Researcher: The target is a bacterial DUF111 family protein, with this sequence: MKKDGVLILAQVDHLTGEELGFAIDQIMRWGANNVYVFPGITKKGRSGCVLLIDINPDNEPEWARLLAEELSIYGYHRVLTSHYCSQCHERICTVVVRKGRARLRAQIHVKTSKGGKGYCRVEHSDLVRLREQVKEKLKIGVSLSQLRASIESYGRPEAKDIIEIDVGA

The starting minibinder is: SPSDEEFKALFNSITSLVDELKKKSKGVKAKVYEKEDDYGKSIVVKIVLENGLYILEYLLKADATEEEVEDLREFIRFAFQ

Predicted starting complex, target first:
């Protein structure tokens, strides 16, 4: 899926690191799709950073006002973009976490590539909840990265498939 | 190996614990049943949490030690908290 967009490219050399952290938070609160900060040095040897702000083009006049008024950013470049998004399917899969004689069965949302092979991406909030249930009900700590790796290395689960994770005795 | 009478007594004891805890707990469903496989008889405790979002199971072999039986009792008590 392809979607036209605008990145605001602003060179910033007047904000401290703390002020820049605040600026990032404010930019996200103003409704940016994302913001990136890159350190840089200009042709005159001045250090600073570059902000790339992914915006809805329909809102650009409001962005220009907010950047000027709140961050003292009085100019920027517009970078016209096309955003490509691969289509994917959301599926519910069954995960069973086993500790010795105890088992915890859960339903987890995963995203898989449309028509593709071997890729899935676990919904983060479901993974967090699964980890908490494993800690509380199975009395064992597991990392989010361990759970994620175990589920996502399975590939592309079908509805009948059960992903088993053994966390020990 | 335990006698059939010993296994049934254990099964009834576990069922009674689950039944007591079900009375005290809102929205938790559970059942205790027998299972037999190539390794013999087992007691299975199945506990359904958060309206089916999570299902806990514990399998206790008929030849379980006293420690393993107590581990199951503890598991059941924690599952209902």

All structures and binding outcomes here are computational estimates, and none has been measured.

Would Y58L+F78Y tighten or loosen the binder's grip on the target?

Modeller: Loosen it, by prediction, so the start remains the running best. In the binder's third strand, Y58 lies against target R101 and A102, whereas the shorter leucine reaches only A102. In its second helix, Y78 keeps the phenylalanine's contact with target K139 and adds E136. Despite some gains elsewhere, binder F75 leaves target A102, and binder A79 loses its backbone hydrogen bond to target K137. Those losses may outweigh the gains, but neither edit can be blamed alone.

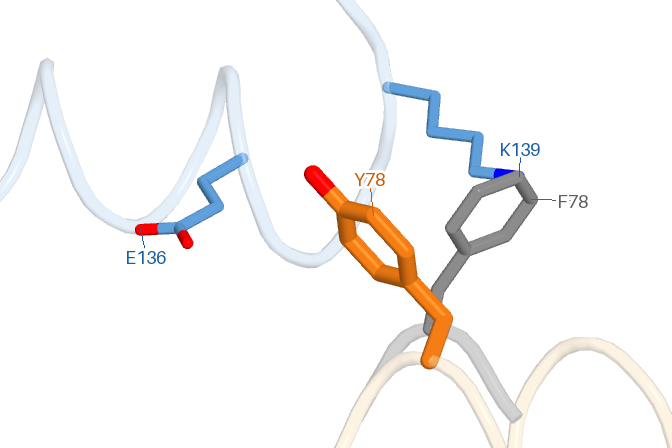
F78Y near target E136 and K139, with the old side chain gray, the new one orange and target residues blue. In every panel, a dashed line is a polar contact in that particular model; only those that persist from model to model count as bonds in the text.

Researcher: Does the Y54T+F78N variant bind more tightly than the running best?

Modeller: Yes, it is predicted to, and it becomes the running best. Y54, in the binder's third strand, rests against target L104, A106 and Q133. Threonine gives up A106 but hydrogen-bonds to Q133. Binder N78 still meets target K139, and a small polar amide may suit that charged neighbor better than either aromatic ring. Binder F75 also gains target L138, while binder K61 settles against target R101 despite their like charges. The edits' separate contributions are unresolved.

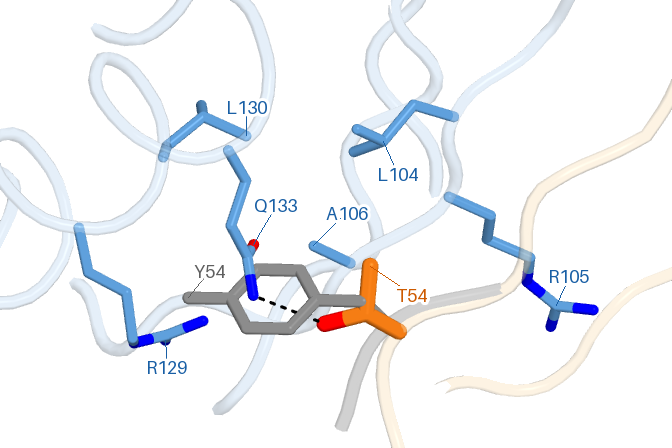
Y54T with target L104, R105, A106, R129, L130 and Q133.

Researcher: Does L56K+N78K retain, exceed or fall short of the binding of the running best?

Modeller: It falls far short in the prediction. L56, in the binder's third strand, sits against target L104 and K137. The variant adopts a different pose, with binder K56 against target E90 and binder K78 making no lasting contact. Leucine suits a surface formed by another leucine and the hydrocarbon stem of a lysine. Adding positive charges near target K137 and K139 plausibly disfavors that site.

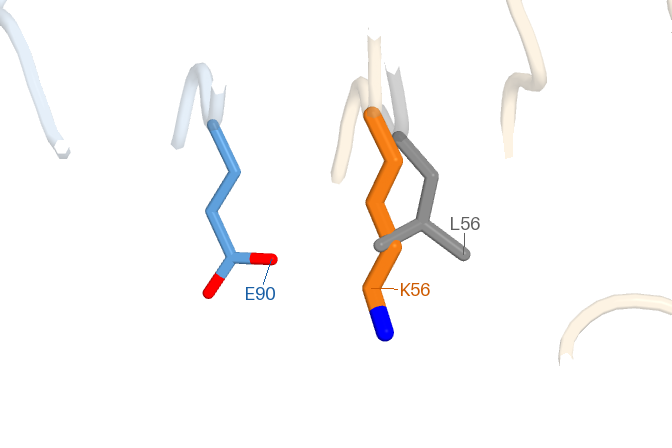
L56K with target E90, the old binder overlaid on the new pose.

Researcher: Does binding rise after L53M+A79E?

Modeller: No, predicted binding falls sharply. Binder L53, in the third strand, only grazes target R105 and A106, and binder A79, in the second helix, grazes target K137. The variant cannot be placed reliably, so there are no new contacts to interpret. Glutamate might seem a natural partner for K137, but alanine's position may lack room for it. The methionine could also contribute.

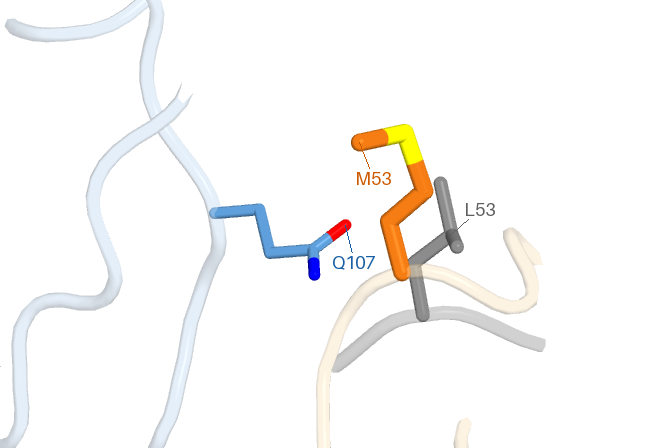
L53M with target Q107.

Researcher: Is E57I+A79D expected to increase affinity for the target?

Modeller: No, a large decrease is expected, again without a dependable binding arrangement. Binder E57 forms a backbone hydrogen bond with target R103, helping join the binder's third strand to a target strand. Isoleucine could make that bond, but removes a negative charge near the arginine. Aspartate at binder position 79 is a poor helix former and puts charge where a methyl group sat. Either could matter.

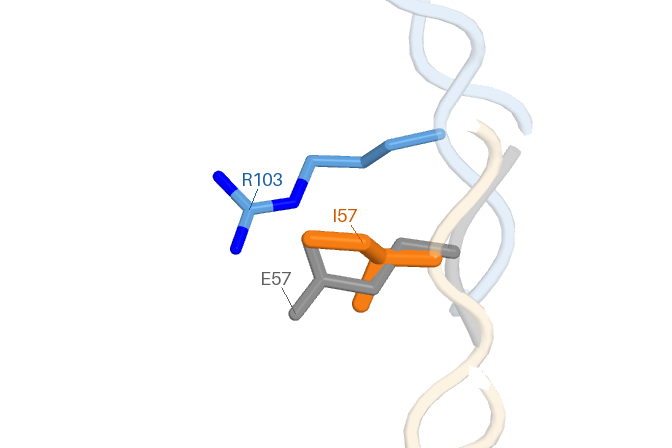
E57I with target R103, the variant overlaid on the earlier design's pose.

Researcher: Would T54Y+L59E+K61R tighten or loosen the grip?

Modeller: Tighten it, according to the prediction, making this the running best, with N78 carried along. All these edits lie in the binder's third strand. The restored Y54 trades the hydrogen bond to target Q133 for broader contact with L104, A106 and Q133. Binder L59 had a backbone hydrogen bond to target R101, which E59 only brushes. Binder R61 lies against R101 as the lysine did, still positive beside positive, and binder E50 gains a salt bridge to target R129. The new glutamate may ease the crowding of charge around R101, though no edit is isolated.

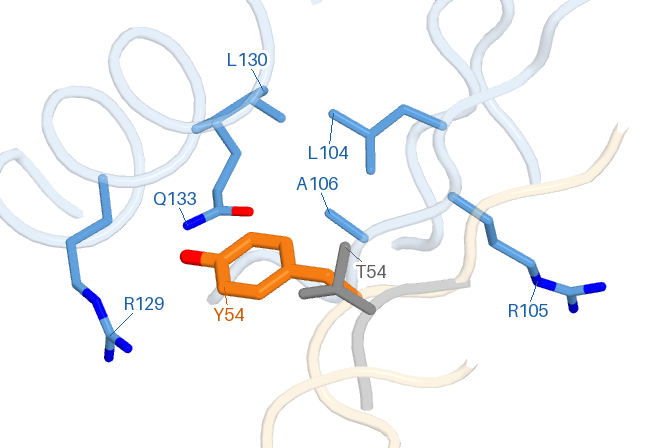
T54Y with target L104, R105, A106, R129, L130 and Q133.

Researcher: Does the F7L+K22L+N51G variant bind more tightly than the running best?

Modeller: No, predicted binding is essentially unchanged, and the running best stays. Positions 7 and 22 are in the binder's first helix, and 51 is in a loop. None engages the target consistently before or after, so the leucines have no target surface to cover.

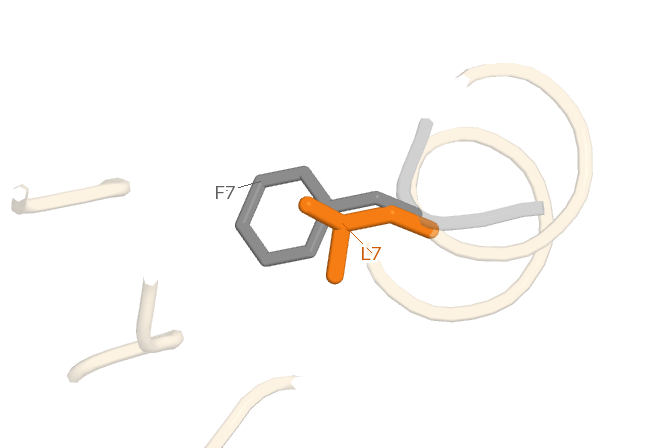
F7L, with no target residue near enough to draw.

Researcher: Does S16D+K29E retain, exceed or fall short of the running best's binding?

Modeller: It retains it in the model, without replacing it. Binder S16, in the first helix, and K29, in the first strand, stay clear of the target, as do their replacements. The site is rich in arginine and lysine, but negative charge added away from it seems to offer nothing.

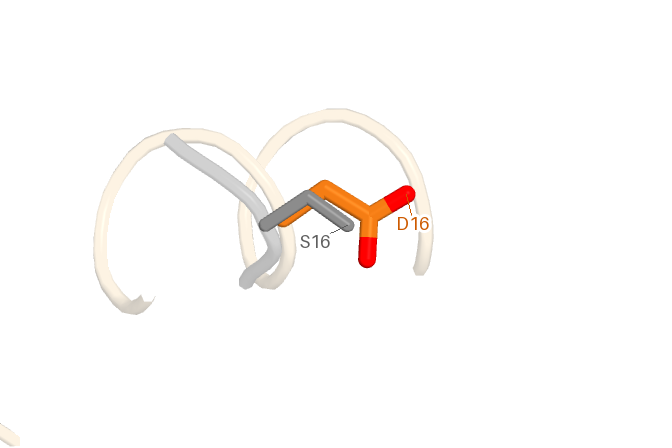
S16D, with no target residue close enough to show.

Researcher: Does binding rise after E57D+E68A?

Modeller: No, computed binding drops steeply, and the variant's placement is uncertain. Aspartate keeps the charge of binder E57, beside target R103, but is shorter and less suited to a strand. Binder E68, in the second helix, formed a salt bridge with target R101 at the start but has no stable contact in the running best. Poorer strand pairing or less negative charge near R101 could each contribute.

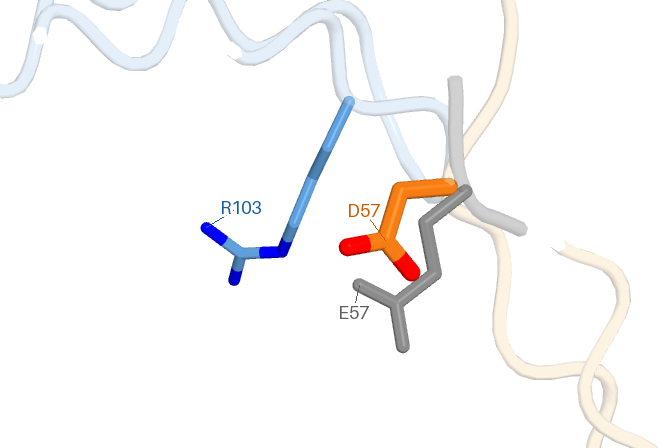
E57D with target R103, the variant superimposed on the earlier design's pose.

Researcher: Is Y54F+L56M+A79I expected to increase affinity?

Modeller: No, a large decrease is expected, even though each new side chain touches more of the target. Binder F54 adds target R129 and L130, M56 adds L138, and I79 presses against K137. However, binder F75 loses target L138, and the binder's terminal Q81 loses its hydrogen bonds to target K137 and K139. Extra bulk may displace the end of the second helix, which gains elsewhere apparently cannot offset.

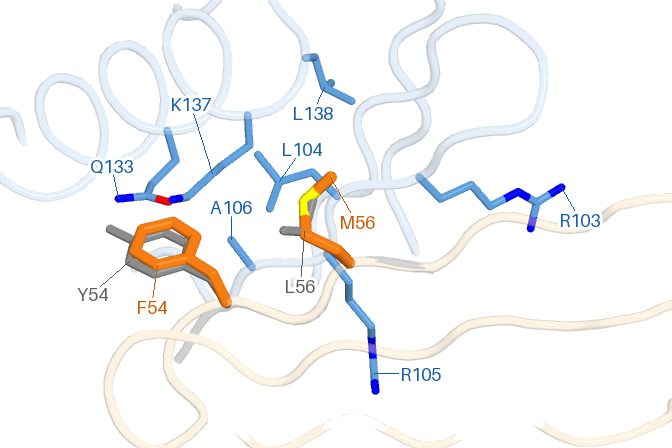
Y54F and L56M with target R103, L104, R105, A106, Q133, K137 and L138.

Researcher: Would E50R+E57G tighten or loosen the grip?

Modeller: Loosen it greatly, by prediction. In the binder's loop, R50 loses the salt bridge that glutamate made with target R129. Binder G57 keeps the backbone bond to target R103, and binder E59 and A79 even gain backbone bonds to target R101 and K137. Still, glycine tends to destabilize strands, and both edits remove negative charge near target arginines, which may explain the drop.

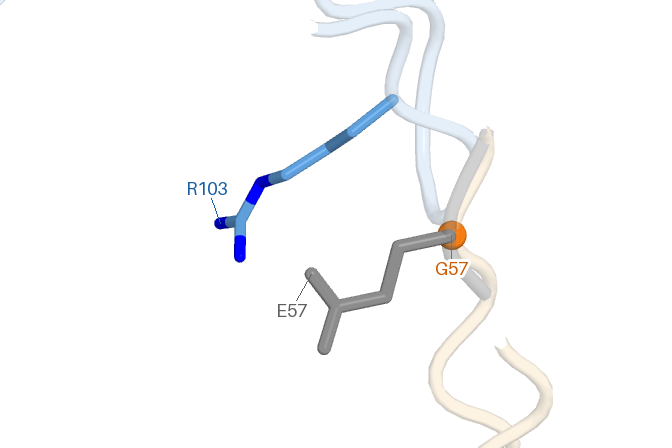
E57G with target R103.

Researcher: Does the K26E+Y39E variant bind more tightly than the running best?

Modeller: No, modelled binding is about the same, so neither edit is kept. Both sit in binder loops, where neither the old side chains nor the glutamates have a regular partner on the target.

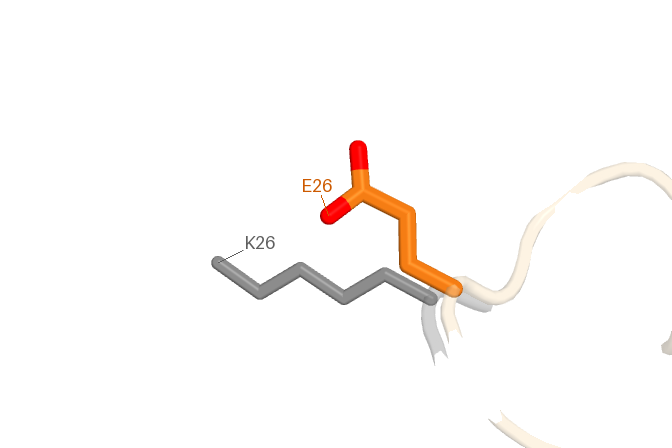
K26E, with no target residue within drawing range.

Researcher: Does K29E+N51G retain, exceed or fall short of the running best's binding?

Modeller: It is predicted to retain it, leaving the running best in place. These binder strand and loop positions remain out of contact. The salt bridge from binder E50 to target R129 disappears at no evident cost, suggesting that its loss alone does not explain E50R+E57G.

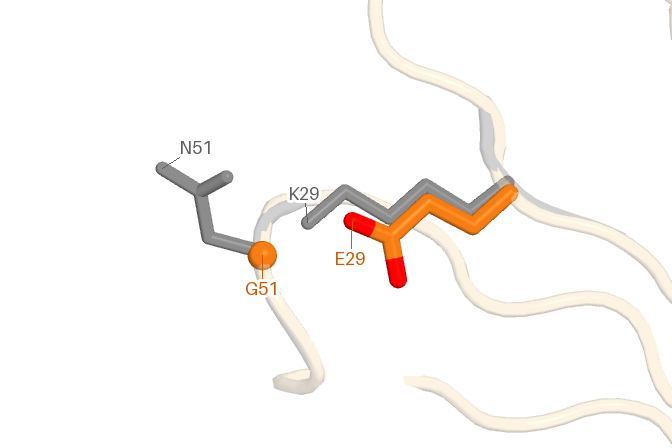
K29E and N51G, with no target residue near enough to draw.

Researcher: Does binding rise after S16D+D19N?

Modeller: No, it stays flat in the prediction, and the edits are dropped. Together they shift a negative charge along the binder's first helix, between positions that do not engage the target in either design.

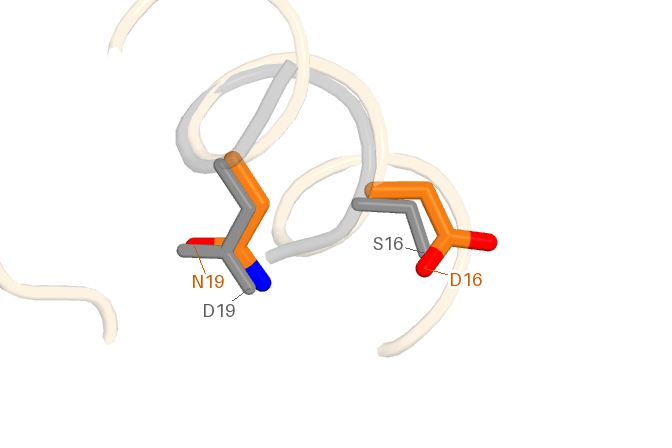
S16D and D19N, with no target residue close enough to show.

Researcher: Is K26E+K35G+T65S expected to increase affinity?

Modeller: No, essentially no change is expected, so the running best stands. Binder positions 26 and 65 are in loops and 35 is in the first strand, all without sustained target contact before or after. Binder E50 again loses its salt bridge to target R129, which further suggests that bridge is dispensable.

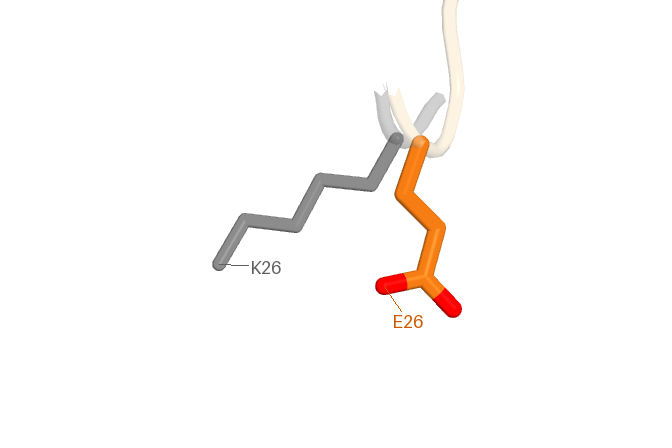
K26E, with no target residue near enough to draw.

Researcher: Would E57D+A79Y tighten or loosen the grip?

Modeller: The prediction is a much looser grip. Binder D57 keeps the backbone bond to target R103 and adds a salt bridge, while binder Y79 leans against target K137. But, as in the design containing A79I, binder F75 loses target L138 and binder Q81 loses its bonds to target K137 and K139. That repeated pattern points toward crowding at position 79, without clearing the aspartate.

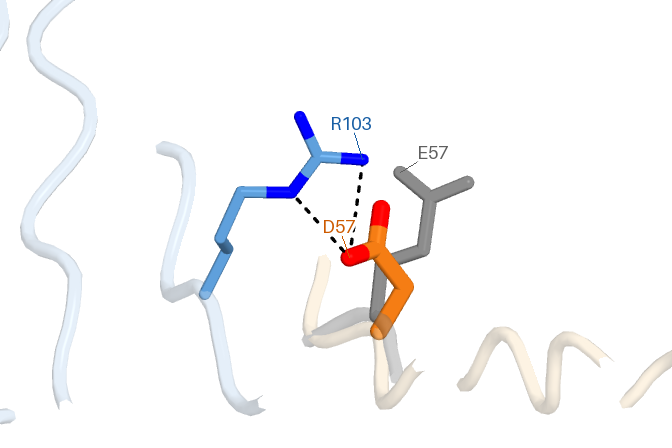
E57D with target R103.

Researcher: Which design is best overall, and what does this target want from a binder?

Modeller: The best carries L59E+K61R+F78N relative to the start. It is predicted to bind far better, with a confidently modelled interface: SPSDEEFKALFNSITSLVDELKKKSKGVKAKVYEKEDDYGKSIVVKIVLENGLYILEYELRADATEEEVEDLREFIRNAFQ

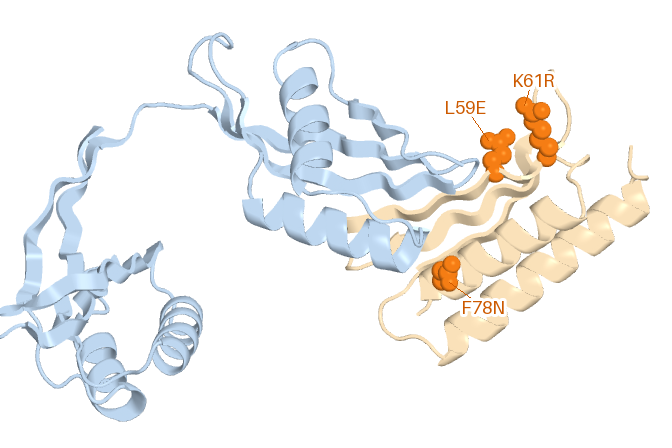
The whole final complex, with the target pale blue, the binder pale orange and side chains that differ from the start as orange spheres.

The predictions favor a binder strand paired with the target's, through backbone bonds from binder I55 and E57 to target R105 and R103. Around it, they favor binder Y54 against target L104, A106 and Q133, though threonine is workable there, and binder Y58 against target R101 and A102. Hydrophobic binder side chains complete the surface: L56 against target L104 and K137, L49 against K137, and F75 against A102 and L138.

At the edges, the favored combination has binder E59 and R61 near target R101, and a polar binder N78 by target K139. A small alanine at binder position 79 appears to leave room for Q81 to hydrogen-bond to target K137 and K139.

The predictions argue against lysines at binder positions 56 and 78 together, larger or acidic residues at 79, and replacing E57, although each was tried only alongside other edits. Changes away from the interface make little predicted difference, and an added contact is no sure gain when existing ones are lost.